# Side-chain substitutions in a minibinder against UPF0311 protein KKE02_02990

The binding site on UPF0311 protein KKE02_02990, from Alphaproteobacteria, posed a problem of mixed chemistry. Nonpolar side chains on its strands and a helix lay among charged groups and exposed loop backbone, so a binder had to cover greasy surface without stranding the polar groups beside it. All structures and binding outcomes described here were calculated, and none came from an experiment.

Target sequence: MTTETTPFLIFECSIGKPVSLGDAGQGARRMIPITGGTFTGEIAGRILGDGADWQFVLPDGTIELSAHYILETEDGARIEVNSDGLRAGAPEVLEALARGESLSPDQYYFRTAMRFRTGAAKYAHLNRQLYVARGARAPAGVRLEVFRVL

Starting binder sequence: SEEEEVDAAIEEAYRLINKEEYEDARAILQKALDKSEKRKSKKNSAKLKKALRYALILHNSPF

Modelled complex:
Amino acid sequence: MTTETTPFLIFECSIGKPVSLGDAGQGARRMIPITGGTFTGEIAGRILGDGADWQFVLPDGTIELSAHYILETEDGARIEVNSDGLRAGAPEVLEALARGESLSPDQYYFRTAMRFRTGAAKYAHLNRQLYVARGARAPAGVRLEVFRVL
Amino acid sequence: SEEEEVDAAIEEAYRLINKEEYEDARAILQKALDKSEKRKSKKNSAKLKKALRYALILHNSPF
Repeated sequence: MTTETTPFLIFECSIGKPVSLGDAGQGARRMIPITGGTFTGEIAGRILGDGADWQFVLPDGTIELSAHYILETEDGARIEVNSDGLRAGAPEVLEALARGESLSPDQYYFRTAMRFRTGAAKYAHLNRQLYVARGARAPAGVRLEVFRVL
Repeated sequence: SEEEEVDAAIEEAYRLINKEEYEDARAILQKALDKSEKRKSKKNSAKLKKALRYALILHNSPF
């Protein structure tokens, strides 16, 4: 099993203020609003501001991510995204990220499994393919490089 | 009792975290860590550093 070596899409997600739900014993539960953004690549468009990333933050600093949001293509098609993943790393790396330091994405593990769903005939091939993404911290939120699983 | 003191600080910090009072939680943990380092308590300092990292991530790291 392989992936493409060039991103299929690149997302630049904007995020809002986290909403804490507290810790019920498995880690801190929180929701990160997805407030907008853009995507480019084989398809281009914008990220709608109606989505969210539902997270657990574990005591070792690992974040379990579960995001659900909508893309709108430049030609007006709507694509649902479901994305589950992990952000993990060495303690000192996670501390540096939390202090706002600019680190290479290669210094930590930020990976998601991603699926698309759309009723738009032009983009129906997205319904029959799985994707993975490499994430990175960005000034206004997160950057995702999305790769087709071959 | 030193261990009880450290555990109490961590418990209070987690209560503050659950109220989104992250700066207060980090302050309590830092004070306890400073005291633990003066005592040269490696185990208690490691525990407090872990709690501080957790509070810092929750405060500043949405990803």

The 63-residue binder met the target mainly through its third helix and C-terminal tail, with further contacts from its first helix and the following loop. Each candidate was built from and compared with the template, meaning the best design up to that point. Substituted positions always belong to the binder.

## S61V

Binder S61, in the tail, lay against target A98 and hydrogen-bonded to target R87 and, through its backbone, to R30. Predicted affinity was lower with valine, and the template was kept. The candidate could not be placed reliably on the target. Valine lacks a hydroxyl and branches close to the backbone, either of which may have unsettled the tail.

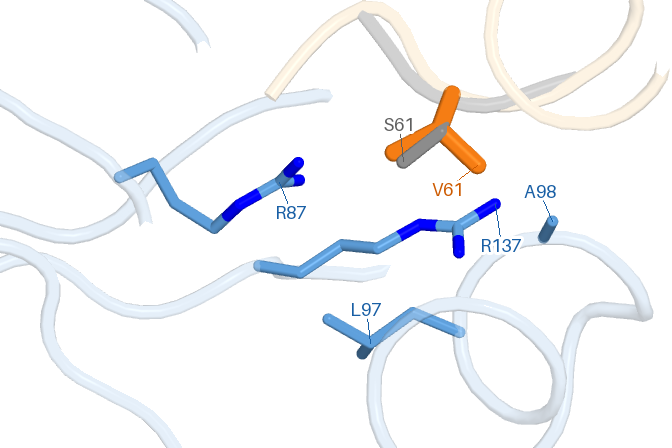
S61V near target R87, L97, A98 and R137, with the old side chain in gray, the new one in orange and target residues in blue. The close-ups each come from a single predicted structure, whose polar contacts are dashed; the text follows the consensus of the predictions, so the two can differ.

## R53L

In the third helix, R53 rested against target P91 and E95 and formed a salt bridge with the latter. Leucine was favored by the calculation, and this candidate became the template.

L53 touched target P91, L94 and E95, and binder K50 gained contact with target D60. Besides the salt bridge, hydrogen bonds from binder E20 and Y54 to the backbone of target S20 and V57 disappeared, as did the contact of binder I57 with target L94. Covering the nonpolar face of the target helix apparently outweighed these losses.

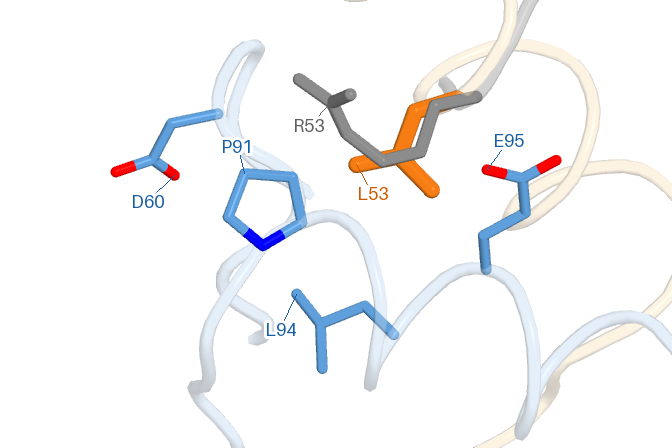
R53L with target D60, P91, L94 and E95.

## K50Q

Binder K50 lay along P59 and D60 of a target loop. Glutamine was predicted to be tolerated, with essentially no change, so the template stood. Q50 kept both contacts, although binder N18 lost its hydrogen bond to the backbone of target D23. The positive charge thus seemed dispensable when another long, polar-tipped side chain took its place.

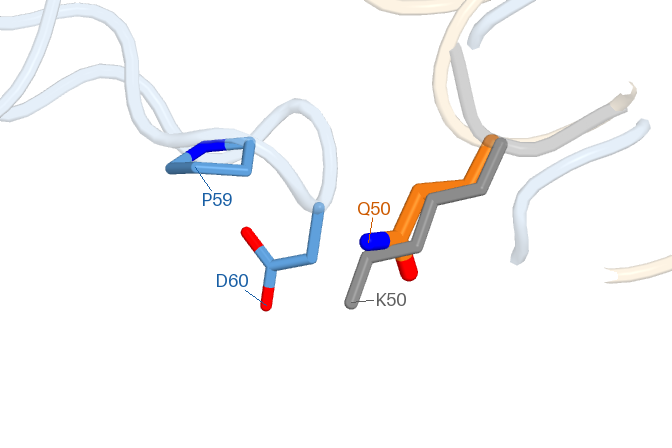
K50Q beside target P59 and D60.

## L58F

L58, near the end of the third helix, sat against target A28 and V57. Phenylalanine was predicted to be severely damaging and was not adopted. No dependable binding geometry emerged. A rigid aromatic ring may have been too large for the space that leucine filled against these strand residues.

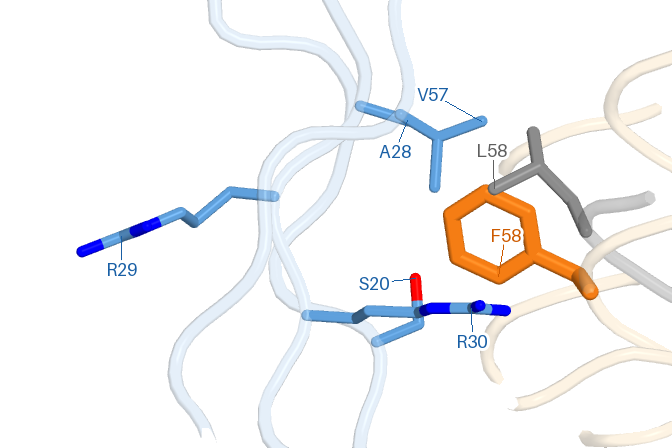
L58F among target S20, A28, R30 and V57.

## F63D

The terminal F63 nestled among target I15, L65, F110 and V142, while its backbone hydrogen-bonded to R87. The aspartate candidate ranked far lower and was set aside. Its position on the target was uncertain. The substitution probably both vacated a hydrophobic pocket and presented it with a carboxylate that would be costly to strip of water.

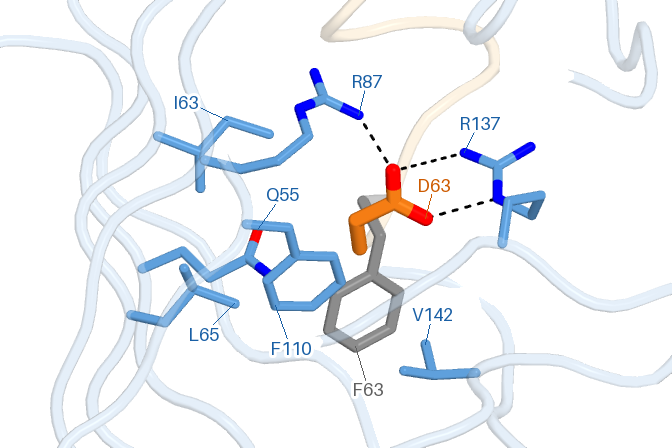
F63D with target L65, R87, F110 and V142.

## N18H

From the first helix, N18 hydrogen-bonded to the backbone of target D23. Histidine was disfavored by the calculation, leaving the template unchanged. H18 made no persistent contact with the target. Although histidine can form hydrogen bonds, its ring presumably could not reproduce the reach and angle of the small asparagine amide.

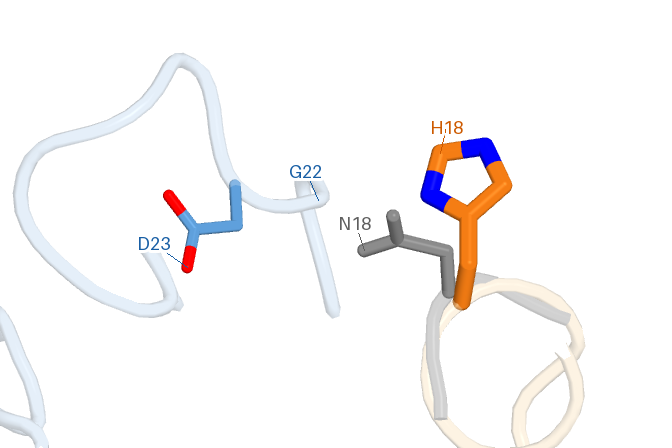
N18H near target G22 and D23.

## E20L

Binder E20, in the loop after the first helix, touched target S20. Leucine was predicted to diminish binding and was not retained. L20 still touched S20, and binder Y22 gained a hydrogen bond to that serine, but binder K50 lost contact with target D60. A polar partner such as serine may have offered leucine little hydrophobic reward.

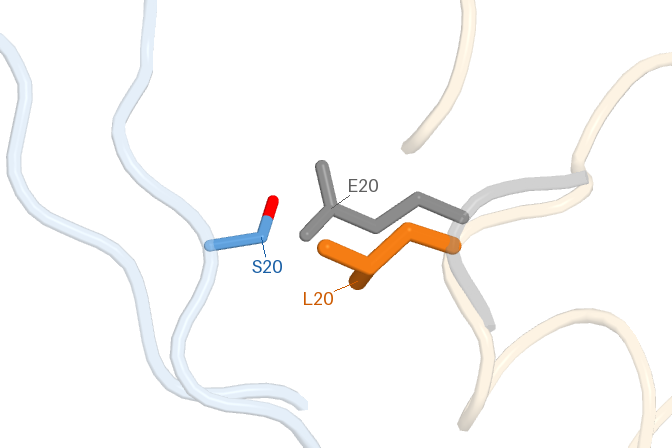
Binder substitution E20L next to target S20.

## Y22E, K50Q and S61Q

Binder Y22 only grazed target S20, K50 lay along target P59 and D60, and S61 touched target A98 and bonded through its backbone to R30. With all three replaced, predicted affinity was much lower, and the template remained.

The calculation found no reliable arrangement of the complex. K50Q had been neutral alone, which pointed toward Y22E, S61Q or the combination, but their effects could not be separated.

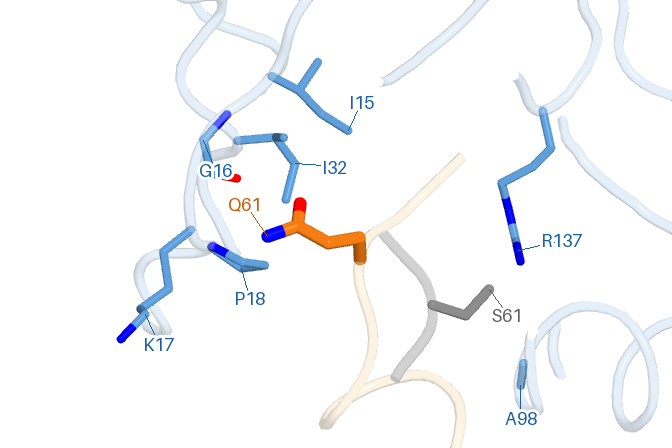
S61Q with target I15, P18, I32, A98 and R137.

## Y14R

Y14, in the first helix, made only marginal contact with target P59. Arginine was predicted to boost binding greatly, and the candidate became the template, now carrying Y14R and R53L.

R14 lay against target D23, and binder I57 regained contact with target L94. A long, flexible, positive side chain probably suited this acidic loop residue better than tyrosine had, although no salt bridge was identified.

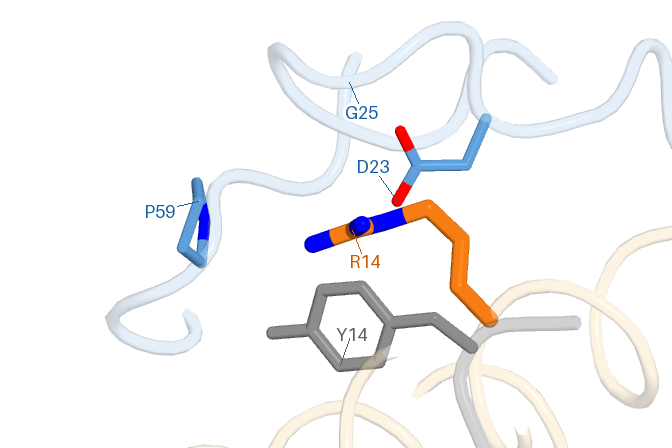
Y14R with target D23, G25 and P59.

## K50N

In the new template, K50 still ran along target P59 and D60. Asparagine ranked lower and was dropped. N50 hydrogen-bonded to the backbone of P59 but no longer lay against either residue, while binder R14 gained contact with target G25. Since glutamine had been tolerated, the shorter reach was a likelier cause than the missing charge.

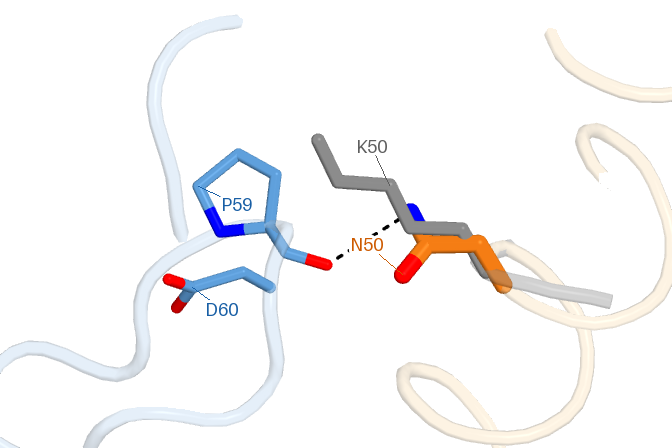
K50N beside target P59 and D60.

## L56W

Binder L56 covered E95, A98 and R99 on the target helix. The calculation disfavored tryptophan, so leucine stayed.

W56 kept A98 and R99 but lost E95. Elsewhere, binder Y54 gained a close contact with target D23, binder S61 hydrogen-bonded to target R87, and the like charges of binder R26 and target R99 were no longer close. These apparent gains did not compensate, perhaps because the broad indole fitted the helix surface less well.

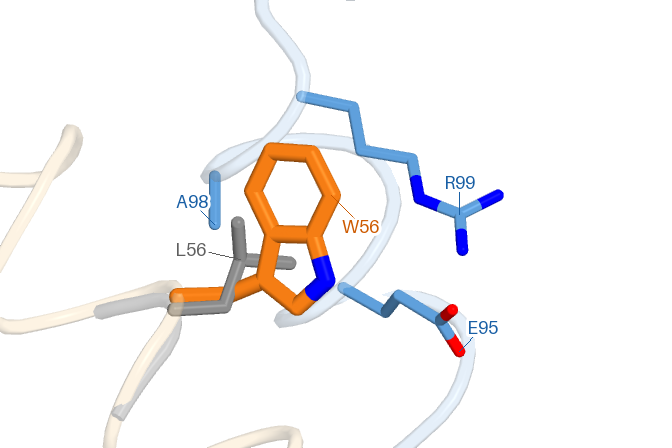
L56W against target E95, A98 and R99.

## Y22N

Y22, in the second helix, had only a glancing contact with target S20. Predicted affinity fell sharply with asparagine, and the template was kept. N22 had no lasting target contact, and binder I57 lost target L94. These small changes did not explain so large an effect; the tyrosine ring may have helped to support the binder's own fold.

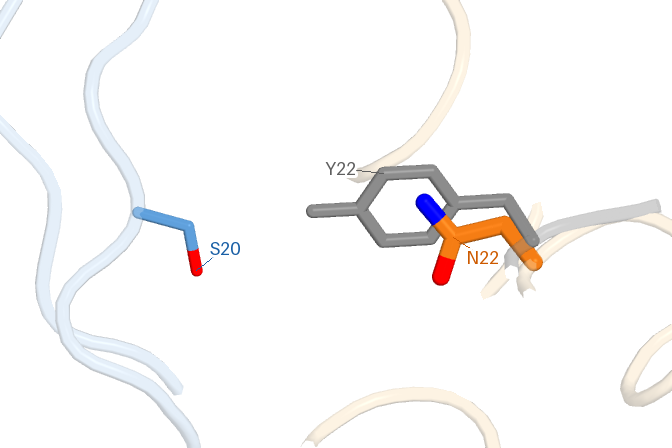
Y22N near target S20.

## Y22Q, R26Y and Y54V

Binder Y22 skimmed target S20, and binder R26 sat near the like charge of target R99. Binder Y54 lay against target G27, V57, L58 and P59 and hydrogen-bonded to D23 and the backbone of A28. The triple substitution was predicted to be highly damaging and was not carried forward.

Q22 made no stable contact, Y26 scarcely reached R99, and V54 retained only P59. Binder I57 gained target V57 and I63, but binder R14 lost target D23, and binder K50 lost target P59 and D60. Removal of the Y54 network was a plausible cause, yet replacing Y22 alone had also been costly, so no single substitution could be blamed.

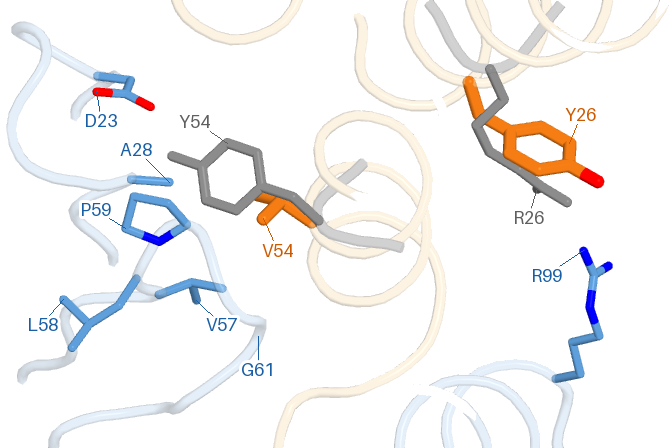
Y54V and R26Y with target D23, A28, V57, P59 and R99.

## N18Y

Binder N18 both touched target D23 and hydrogen-bonded to its backbone. The tyrosine candidate ranked far below the template, which was retained. Y18 lay against target G22 instead, and binder R14 also lost D23. As with histidine, a ring seemed unable to replace the compact amide, and this larger one may have disturbed the neighboring arginine.

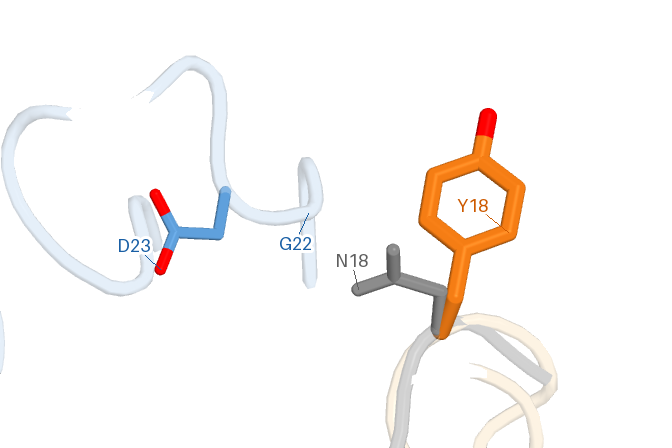
N18Y near target G22 and D23.

## I57K

I57, in the third helix, rested against target G61 and L94. Lysine was predicted to diminish binding drastically and was discarded. The candidate had no well-defined placement on the target. The likely difficulty was a charged group at a nonpolar contact, possibly compounded by nearby target arginines such as R30 and R87.

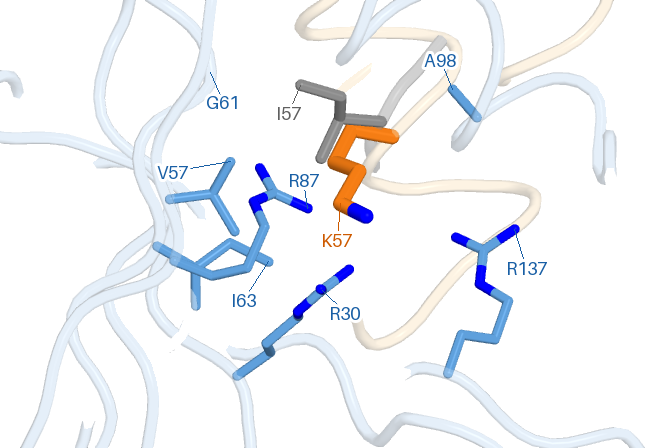
I57K with target R30, V57, G61, I63 and R87.

## L53T

Binder L53 spanned target P91, L94 and E95. Predicted affinity was lower with threonine, so the template did not change. T53 kept L94 and E95 but missed P91, while binder L56 lost target E95 and binder I57 lost target L94. Together with the arginine comparison, this suggested a preference for a nonpolar side chain large enough to span the patch.

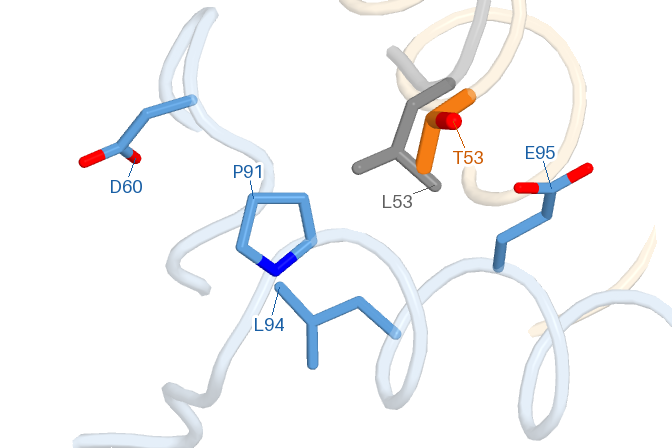
L53T with target P91, L94 and E95.

## Y54K

Binder Y54 linked target D23 and the backbone of A28 through hydrogen bonds while contacting G27, V57, L58 and P59. Lysine was strongly disfavored by the calculation and was not kept.

K54 formed a salt bridge with D23 but made none of the other contacts. Binder I57 gained target I63 and a backbone hydrogen bond to target R30, whereas binder N18 lost its close fit with D23 and binder K50 lost P59 and D60. An ion pair apparently could not replace a ring that both filled the space and positioned a hydroxyl.

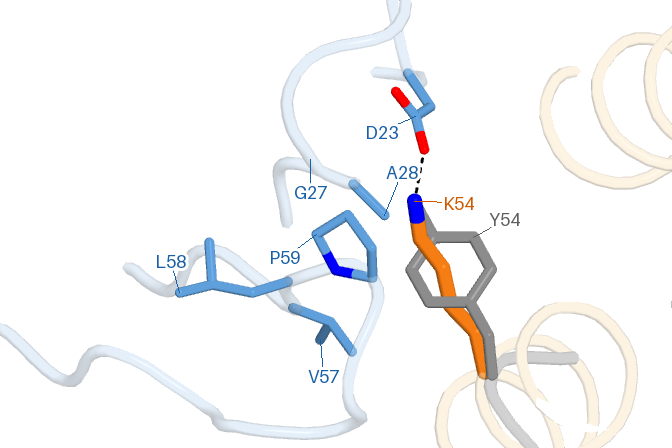
Y54K among target D23, G27, A28, V57, L58 and P59.

## K50Q, L52A and N60K

Binder K50 lay along target P59 and D60, L52 had no regular target contact, and N60 only brushed target A98. The combination was predicted to be advantageous and became the template, with all three substitutions carried forward.

Q50 kept the same partners, A52 remained off the interface, and K60 still only brushed A98. The contacts therefore did not explain the gain. K50Q had been neutral in an earlier template and the other two were never tried alone, so none could be credited individually.

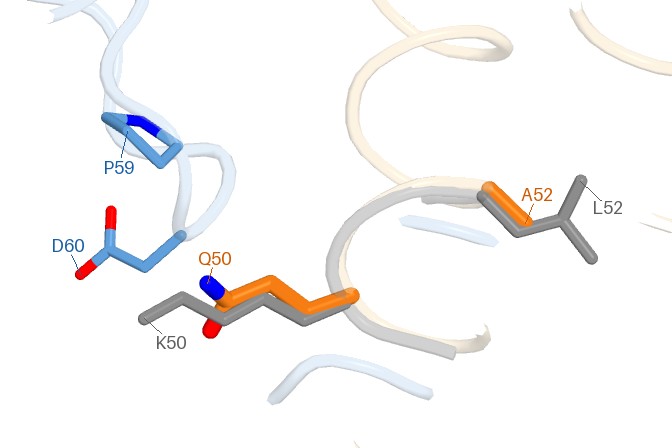
K50Q and L52A, shown with target P59 and D60.

## Q50I

Binder Q50 extended along target P59 and D60. Isoleucine ranked much lower, and glutamine was retained. No trustworthy bound structure was obtained. Across the variants at position 50, the loop appeared to suit long, flexible side chains with polar ends, whereas isoleucine is shorter, wholly nonpolar and branched near the backbone.

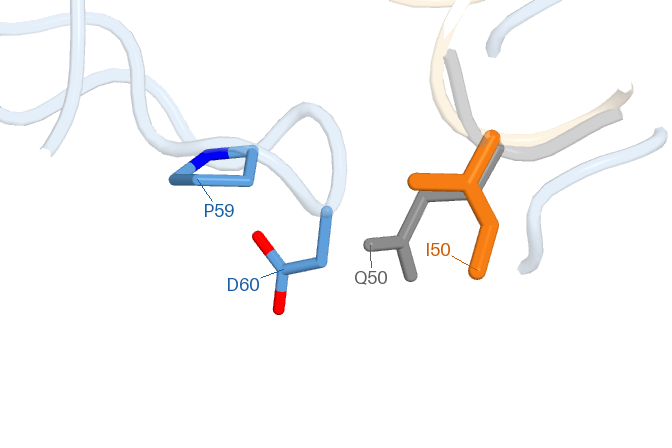
Q50I overlaid on the template's pose, beside target P59 and D60.

## The resulting design and the preferences of the site

The best design overall carried Y14R, K50Q, L52A, R53L and N60K. Its predicted affinity was much higher than that of the starting binder, and its interface was modelled with confidence.

Final binder sequence: SEEEEVDAAIEEARRLINKEEYEDARAILQKALDKSEKRKSKKNSAKLKQAALYALILHKSPF

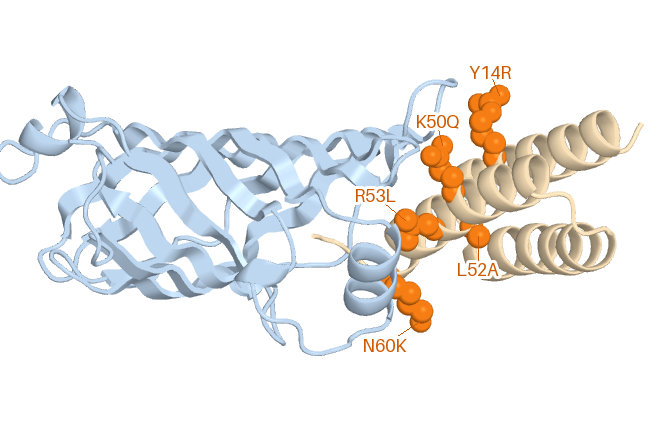
The whole final complex, with the target in pale blue, the binder in pale orange and side chains that differ from the start as orange spheres.

The predictions favored a nonpolar interface built from the third helix and tail. Binder L53, L56 and I57 covered the target helix from P91 to R99, L58 fitted against target A28 and V57, and F63 occupied the pocket of target I15, L65, F110 and V142. Serine was preferred at position 61. Binder P62, which touched target I15 and I32 and made backbone hydrogen bonds to R30 and Q55, was never varied.

At the target's loops, the calculations favored polar groups with the appropriate reach. Arginine at position 14 and asparagine at 18 both hydrogen-bonded to the backbone of target D23 in the final model, and tyrosine at 54 joined that loop to the region from V57 to P59. Position 50 was best served by glutamine or lysine. Glutamate was preferred to leucine at 20, and Y22 appeared worth preserving despite its slight contact.

The predictions argued against charges at 57 or 63, large rings at 18, 56 or 58, and shorter side chains at 50 or 53. They also argued against trading a broad, well-fitted contact for a lone salt bridge or hydrogen bond.